Student: How does a binder cover a mostly helical patch where greasy side chains lie among lysines, glutamate and threonine? That is the problem posed by this nucleoside phosphorylase domain-containing protein from Alloprevotella.

The target sequence is: MKKAIVAFALQEEVVPVSIPGFEVHTILTKITKVQAAFRLTKAIFELQPDFVLNVGTAGTLAYSVGDIFSATHFIDRDSAKQNFTSISSEVQTTPLLSLPSIVEGQVTTDAFIVNTGDDFVTAADAVNGAAVDMEAFAEALVCREMGIPFQSVKYITDKIGANSMKHWEDKLADARTALADYFKTYLG

The starting minibinder, of 63 residues, is: QIEALIRLYYALDENPEEISSEDFREFMRYGFSLLDDEDLTDEEREEIEYYQLLMIERFLSFH

Structure prediction before any mutation:
């Protein structure tokens, strides 16, 4: 039977995910890019999975609380600060599952970007991408280098601003309910 | 065998932008193989993991 890893950064984000045809192994990666990459790499060596799915929450500048983004395009907002080439790191991953995004209640297959950095973003700096998180880029990079298909699904808990942390905390139960319903609907 | 891992890290880190996917995979595999030894002290285990975390940081920074 094929194996899948479903990776959550935090216990508060964990929901049941079943993937037809896969033996599912759920892991907690913790946040920050380095920790998430380390924990996922360890799990990949131990399990030899055929697919990795990142599931969690994210903030947004341009979209709405409650939106769900399914993504295969990831950028690292921290890499622009290296200054040696002024190039932001980007990863495009290979999807395995047909998982749509839900934007303002409408199902779409439009492409969206997840922007990862080690900070919890609370200020409206220039932040590219639909969803802003703390781990997905690192997981995407590991999977690309390991030759493993990778997708991410992010529920938007907060509009980026001064109260982002409180909004994130307040929306975690809603996020778990919505993500559980989403996976039941689209994976079943 | 920890010493070999450390020497390999510093050899790769001389040119971190040239670290290949294969170099990364082999380094991480070697580190995990050392961690399979149930007789490691906590200090030895932490040292192996420290260098694995350093390799990941460099790989994320240059790739």
């Amino acid at each position: 039977m094929k194996k899948a890893i479903v990776a959550f950064a935090l216990q508060e984000e964990v929901v049941p995910v079943s993937i037809p045809g896969f033996e599912v192994h759920t892991i907690l990666t913790k946040i920050t890019k380095v920790q998430a990459a380390f924990r996922l790499t360890k799990a990949i060596f131990e399990l030899q999975p055929d697919f990795v799915l990142n599931v969690g929450t994210a903030g947004t500048l341009a979209y709405s609380v409650g939106d769900i983004f399914s993504a295969t395009h990831f950028i690292d907002r921290d890499s622009a600060k290296q200054n040696f080439t002024s190039i932001s790191s980007e990863v495009q991953t290979t999807p395995l599952l047909s998982l749509p995004s839900i934007v303002e209640g409408q199902v779409t297959t439009d492409a969206f970007i997840v922007n990862t950095g080690d900070d919890f973003v609370t200020a409206a700096d220039a932040v590219n991408g639909a969803a802003v998180d703390m781990e997905a880029f690192a997981e995407a990079l590991v999977c690309r280098e390991m030759g493993i298909p990778f997708q991410s699904v992010k529920y938007i808990t907060d509009k980026i601003g001064a109260n982002s942390m409180k909004h994130w905390e307040d929306k975690l139960a809603d996020a778990r309910t919505a993500l559980a319903d989403y996976f039941k609907t689209y994976l079943g | 065998q920890i010493e070999a891992l450390i020497r390999l890290y510093y050899a790769l880190d001389e040119n971190p932008e040239e670290i290949s996917s294969e170099d990364f995979r082999e380094f991480m595999r070697y580190g995990f193989s050392l961690l399979d030894d149930e007789d490691l002290t906590d200090e030895e285990r932490e040292e192996i993991e420290y260098y694995q975390l350093l390799m990941i940081e460099r790989f994320l920074s240059f790739h």

Tutor: It has to bury nonpolar surface while leaving polar groups access to water or a partner. This binder approaches with helices 2 and 3. All structures and binding outcomes here are computed predictions, not measurements. Each trial mutates the best design so far, the incumbent, and residues are the binder's unless assigned to the target.

Student: F32 lies against target F38, T41, K42 and F45, and E49 against target F38. Which way does predicted affinity move with F32->L + E49->I?

Tutor: Sharply downward, so the starting design stays. No reliable binding arrangement emerges. Leucine may cover too little of the surface under the phenylalanine ring, though losing the glutamate could also matter.

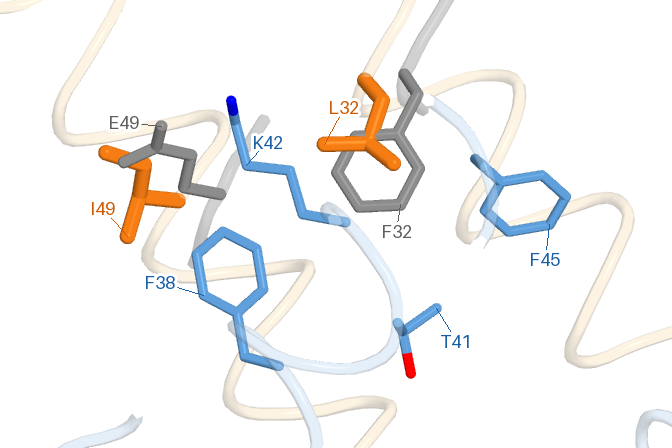
F32->L + E49->I is shown with target F38, T41, K42 and F45, with old side chains gray, new ones orange and target residues blue. Here and below, any dashes link polar atoms that lie close in one sampled model; a bond that most other predictions lack is treated as absent in the text.

Student: F59 touches target L141 and E145, while L60 touches target K33, V34, A138 and L141. Can F59->Y + L60->Q be regarded as beneficial?

Tutor: No, it is predicted to be very detrimental, leaving the binder's placement uncertain. Both mutations add polar groups, which may be costly to bury here.

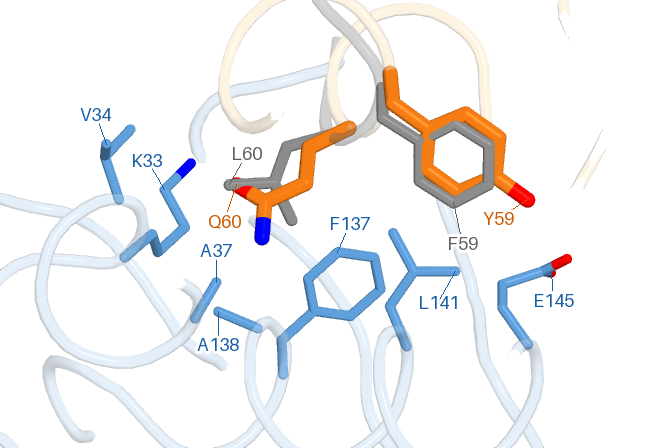
F59->Y + L60->Q is overlaid on the earlier pose, near target V34, A138, L141 and E145.

Student: L35 has no consistent target contact, and L53 rests on target V34 and F38. What is the expected outcome of L35->M + L53->F?

Tutor: Probably improved binding, and both mutations enter the incumbent. F53 keeps those neighbors and reaches target Q35, while S61 gains a hydrogen bond to target Q82. M35 still lacks a steady contact, so the ring's broader packing is the likelier cause, although it is not tested alone.

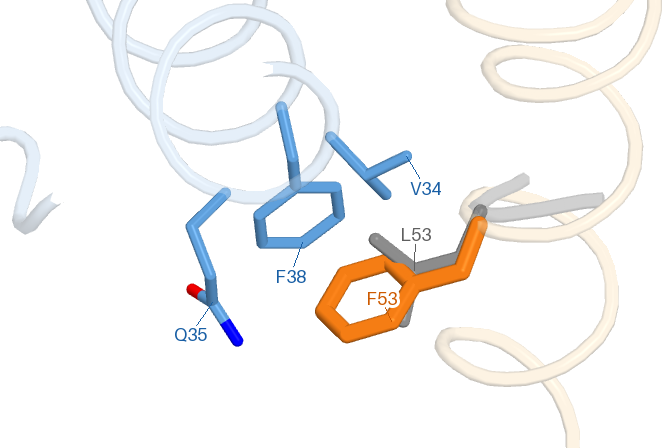
L53->F is shown beside target V34, Q35 and F38.

Student: R29 leans on target F45, and F53 on target V34, Q35 and F38. In the model, does R29->H + F53->Y tighten or loosen the complex?

Tutor: It loosens it greatly, and no dependable pose remains. The tyrosine hydroxyl might lack a partner, or histidine might miss the packing that arginine's long chain supplies.

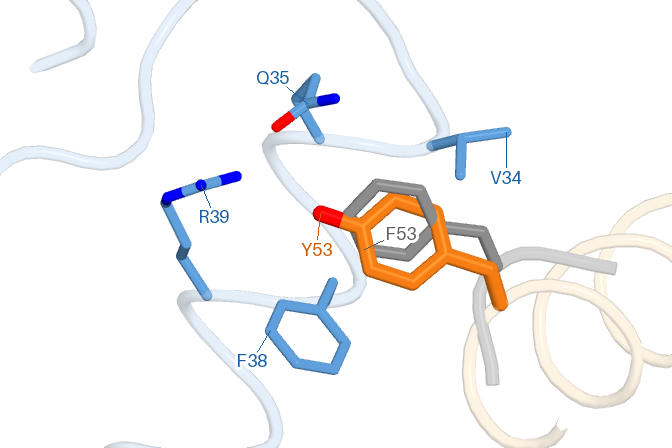
F53->Y appears with target V34, Q35, F38 and R39.

Student: F24 meets target M146, and F32 covers target F38, T41, K42 and F45. Where does computed affinity go with F24->L + F32->W?

Tutor: Far downward, without a trustworthy complex to inspect. Tryptophan may be too bulky at 32, and leucine may underfill the space at 24.

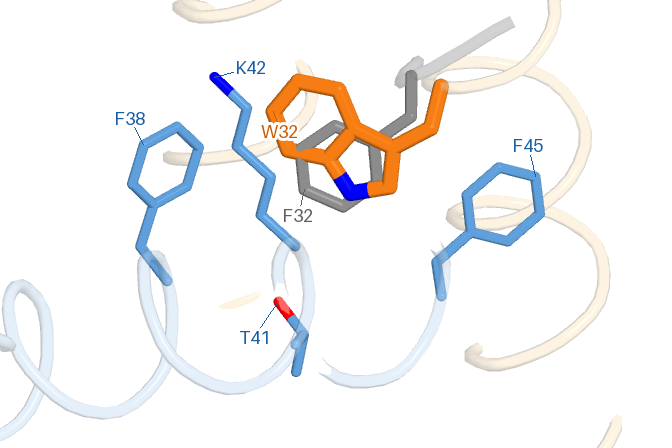
F32->W is drawn against target F38, T41, K42 and F45.

Student: I56 sits on target V34, A37 and F38, and L60 now on target K33, V34, F137 and A138. Is I56->V + L60->E beneficial for engaging the target?

Tutor: No, the prediction is strongly unfavorable, with no clear docking position. Burying a carboxylate among mostly nonpolar neighbors is plausibly expensive, and valine also offers less packing surface than isoleucine.

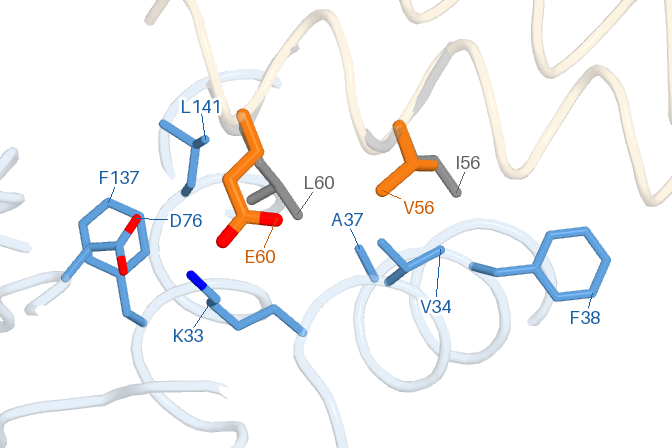
I56->V + L60->E is superimposed on the earlier pose, beside target K33, V34, A37, F38 and F137.

Student: R29 and F32 share target F45, with F32 also on target F38, T41 and K42. What should we expect from R29->L + F32->W?

Tutor: Probably much weaker binding, and the model cannot place the binder reliably. Tryptophan at 32 again accompanies a large loss, which suggests crowding, although each case includes another mutation.

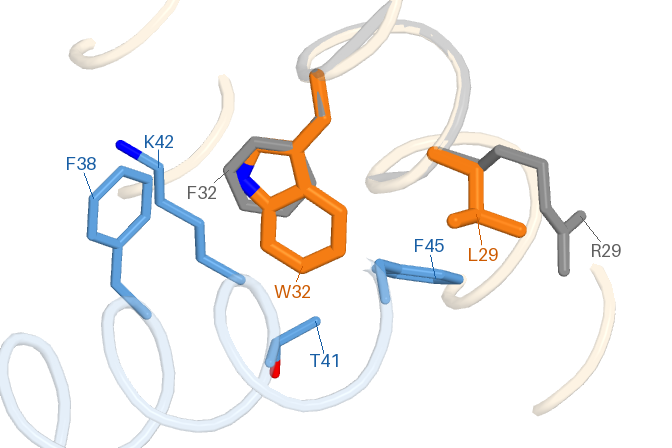
R29->L + F32->W is laid onto the earlier pose, with target F38, T41, K42 and F45.

Student: E18, in a loop, has no lasting target contact, and F24 touches target M146. Does E18->K + F24->Y tighten or loosen the modelled complex?

Tutor: It tightens it, and both mutations are carried forward. Y24 keeps target M146, packs against target T41 and hydrogen bonds to it, although the S61 bond to target Q82 disappears. The new hydroxyl plausibly helps because it finds a partner. K18 makes no steady contact, but its charge could contribute.

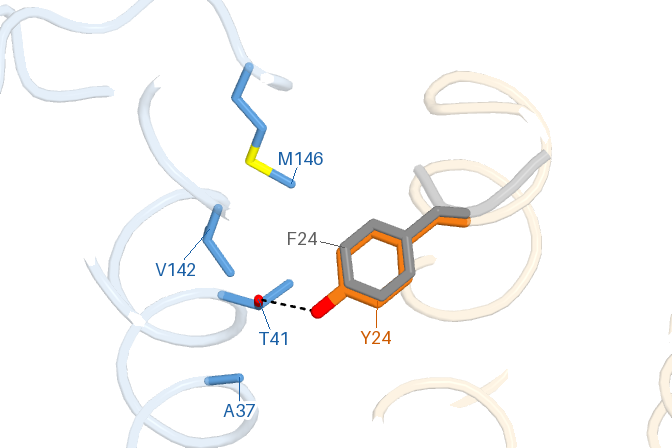
F24->Y is shown among target A37, T41, V142 and M146.

Student: S21 hydrogen bonds to target E145, and F53 now contacts target V34 and F38. In which direction does S21->V + F53->L send predicted affinity?

Tutor: Steeply downward, with the pose unresolved. Valine's side chain cannot make serine's hydrogen bond, and leucine gives up the ring at 53. The starting design docks with L53, which casts some suspicion on V21.

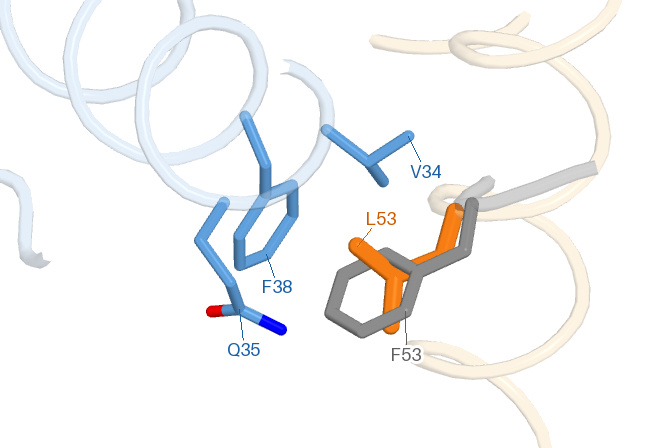
F53->L appears beside target V34, Q35 and F38.

Student: With S21 bonded to target E145 and M28 lying on target T41 and F45, can S21->E + M28->Y be considered helpful?

Tutor: No, it is predicted to be very harmful, and no convincing complex forms. E21 may repel target E145, while a rigid tyrosine may not fit where flexible methionine does.

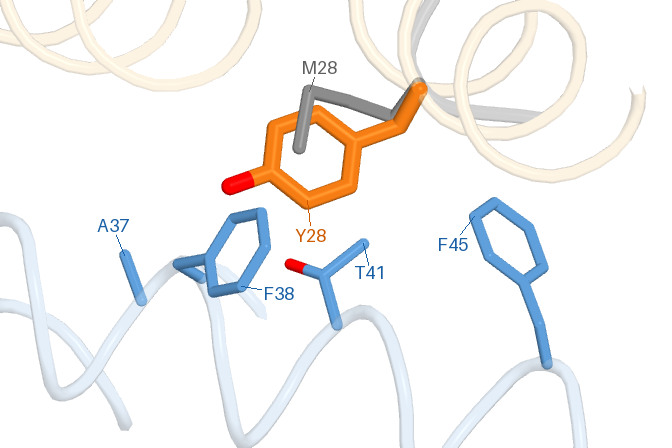
M28->Y is overlaid on the earlier pose, near target A37, F38, T41 and F45.

Student: E49 touches target F38, and I56 touches target V34, A37 and F38. What outcome is expected for E49->F + I56->W?

Tutor: Probably greatly diminished binding, with no settled geometry. Extra hydrophobic surface needs room, and tryptophan at 56 may hold the helices apart, though F49 could share the blame.

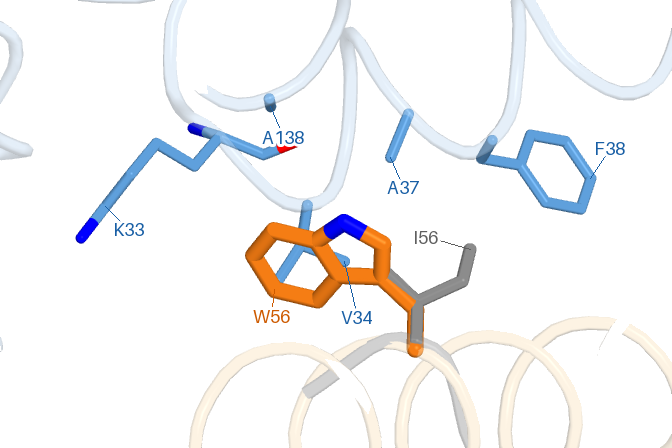
I56->W is superimposed on the earlier pose, among target K33, V34, A37, F38 and A138.

Student: F53 covers target V34 and F38, and L60 currently meets target K33, A138 and L141. In the model, does F53->L + L60->V tighten or loosen the complex?

Tutor: It loosens it severely, leaving the placement in doubt. Both replacements are nonpolar but smaller, so reach and shape seem to matter as well as greasiness.

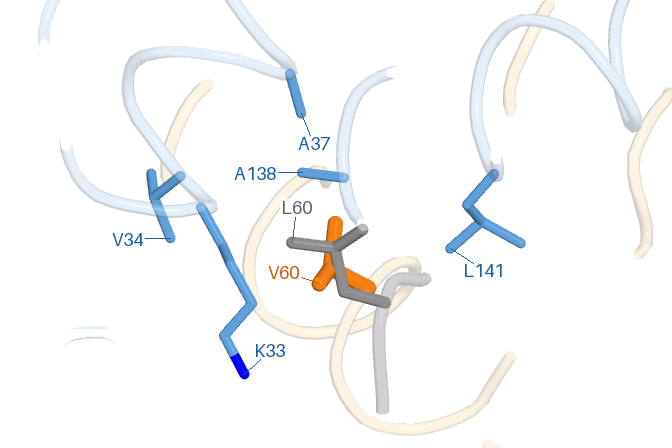
L60->V is drawn with target K33, V34, A37, A138 and L141.

Student: R25 lies along target F45 and M146, and F53 along target V34 and F38. Which way does computed affinity move with R25->N + F53->H?

Tutor: Downward. N25 keeps target F45 but loses target M146, while H53 retains the same neighbors. Elsewhere, M28 gains target F38 and F32 loses target T41. Shorter reach at 25 or a more polar ring at 53 could explain the decline.

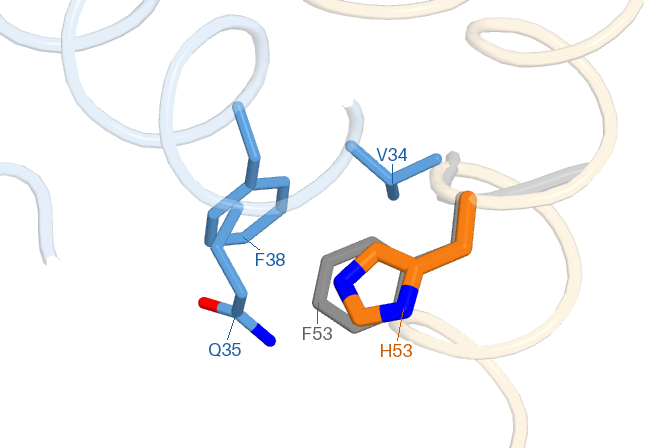
F53->H is shown next to target V34, Q35 and F38.

Student: I56 nestles against target V34, A37 and F38, whereas S61 only grazes target I87 and S88. Does I56->Y + S61->I benefit binding?

Tutor: No, the predicted loss is large, and the binder finds no credible position. As with tryptophan, a big ring at 56 may not fit, but the effect of I61 cannot be separated.

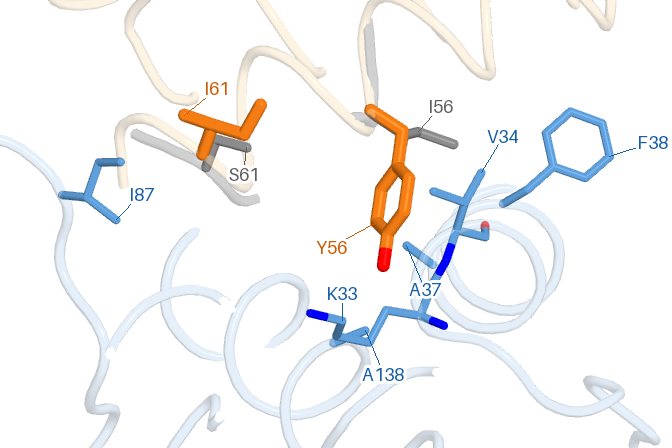
I56->Y + S61->I is laid onto the earlier pose, near target V34, A37, F38 and I87.

Student: R25 contacts target F45 and M146, and L60 contacts target K33, A138 and L141. What is the expectation for R25->W + L60->E?

Tutor: Probably far poorer binding, with no dependable structure. W25 may contribute, but another loss involving E60 suggests that nearby target K33 does not compensate for burying the charge.

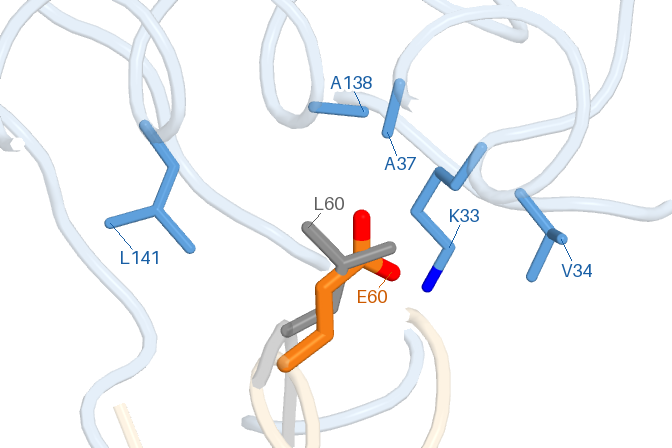
L60->E is overlaid on the earlier pose, with target K33, V34, A37, A138 and L141.

Student: Q52 rests on target F38, and F53 on target V34 and F38. Does Q52->W + F53->M tighten or loosen the computed complex?

Tutor: It loosens it greatly. W52 spreads across target F38, T41, K42 and F45, and M53 keeps the old neighbors. R25 even gains a salt bridge to target E145, and F32 reaches target E46. However, Y24 loses its hydrogen bond and packing with target T41, and F32 leaves target F38. Tryptophan may be displacing interactions worth more than those it adds, and losing the ring at 53 may hurt too.

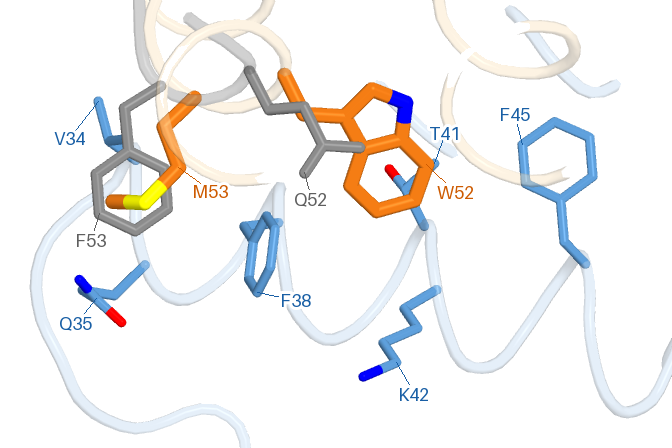
Q52->W + F53->M appears with target V34, Q35, F38, T41, K42 and F45.

Student: Q52 touches target F38, while F62 just brushes target S86 and I87. Where does predicted affinity go with Q52->M + F62->H?

Tutor: Upward, and both mutations are kept. M52 stays on target F38, H62 makes a backbone hydrogen bond to target S88, and E49 loses contact with target F38. Methionine may suit the aromatic surface better than an amide does, or the helix end may sit better. A backbone bond does not establish a need for histidine itself.

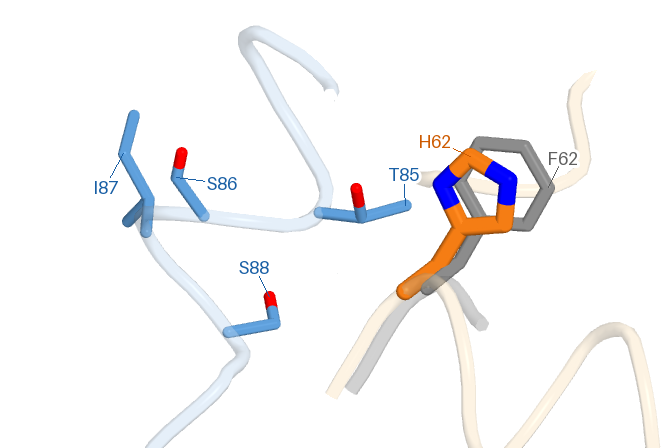
F62->H is shown beside target T85, S86, I87 and S88.

Student: Which design comes out best overall?

Tutor: The one carrying E18->K + F24->Y + L35->M + Q52->M + L53->F + F62->H. It is predicted to bind far better than the starting design, with a confidently modelled interface.

Its sequence is: QIEALIRLYYALDENPEKISSEDYREFMRYGFSLMDDEDLTDEEREEIEYYMFLMIERFLSHH

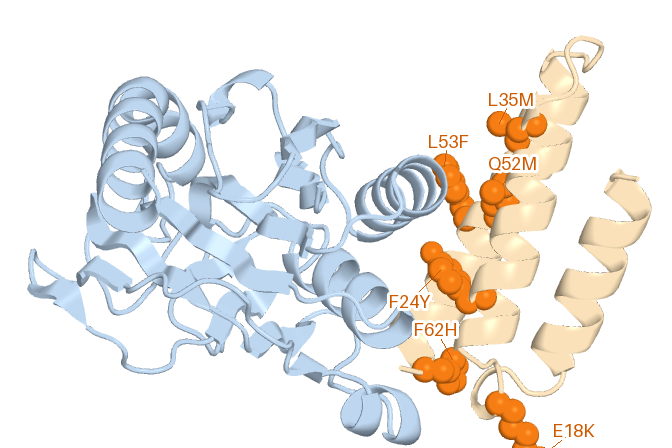
The whole final complex shows the target in pale blue and the binder in pale orange, with side chains that differ from the start as orange spheres.

Student: What does this target want from a binder?

Tutor: The predictions favor closely fitted nonpolar side chains, although paired mutations leave individual preferences inferred. On helix 2, flexible M28 and aromatic F32 cover target T41 and F45, flanked by the long chains of R25 and R29. F32 also joins M52, F53 and I56 of helix 3 around target F38, where the favored combination is methionine at 52, a plain aromatic ring at 53 and a compact branched chain at 56. F59 and L60 extend the nonpolar cover to target L141.

They also favor polar groups that have partners: a small hydroxyl at 21 for target E145, tyrosine at 24 for target T41, and backbone hydrogen bonds linking 62 and 63 to target S88. They disfavor designs with oversized rings at 28, 32, 52 or 56, smaller or more polar residues at 53 or 60, leucine at 32, or valine or glutamate in place of S21. Additional contacts look worthwhile only when the main existing ones survive.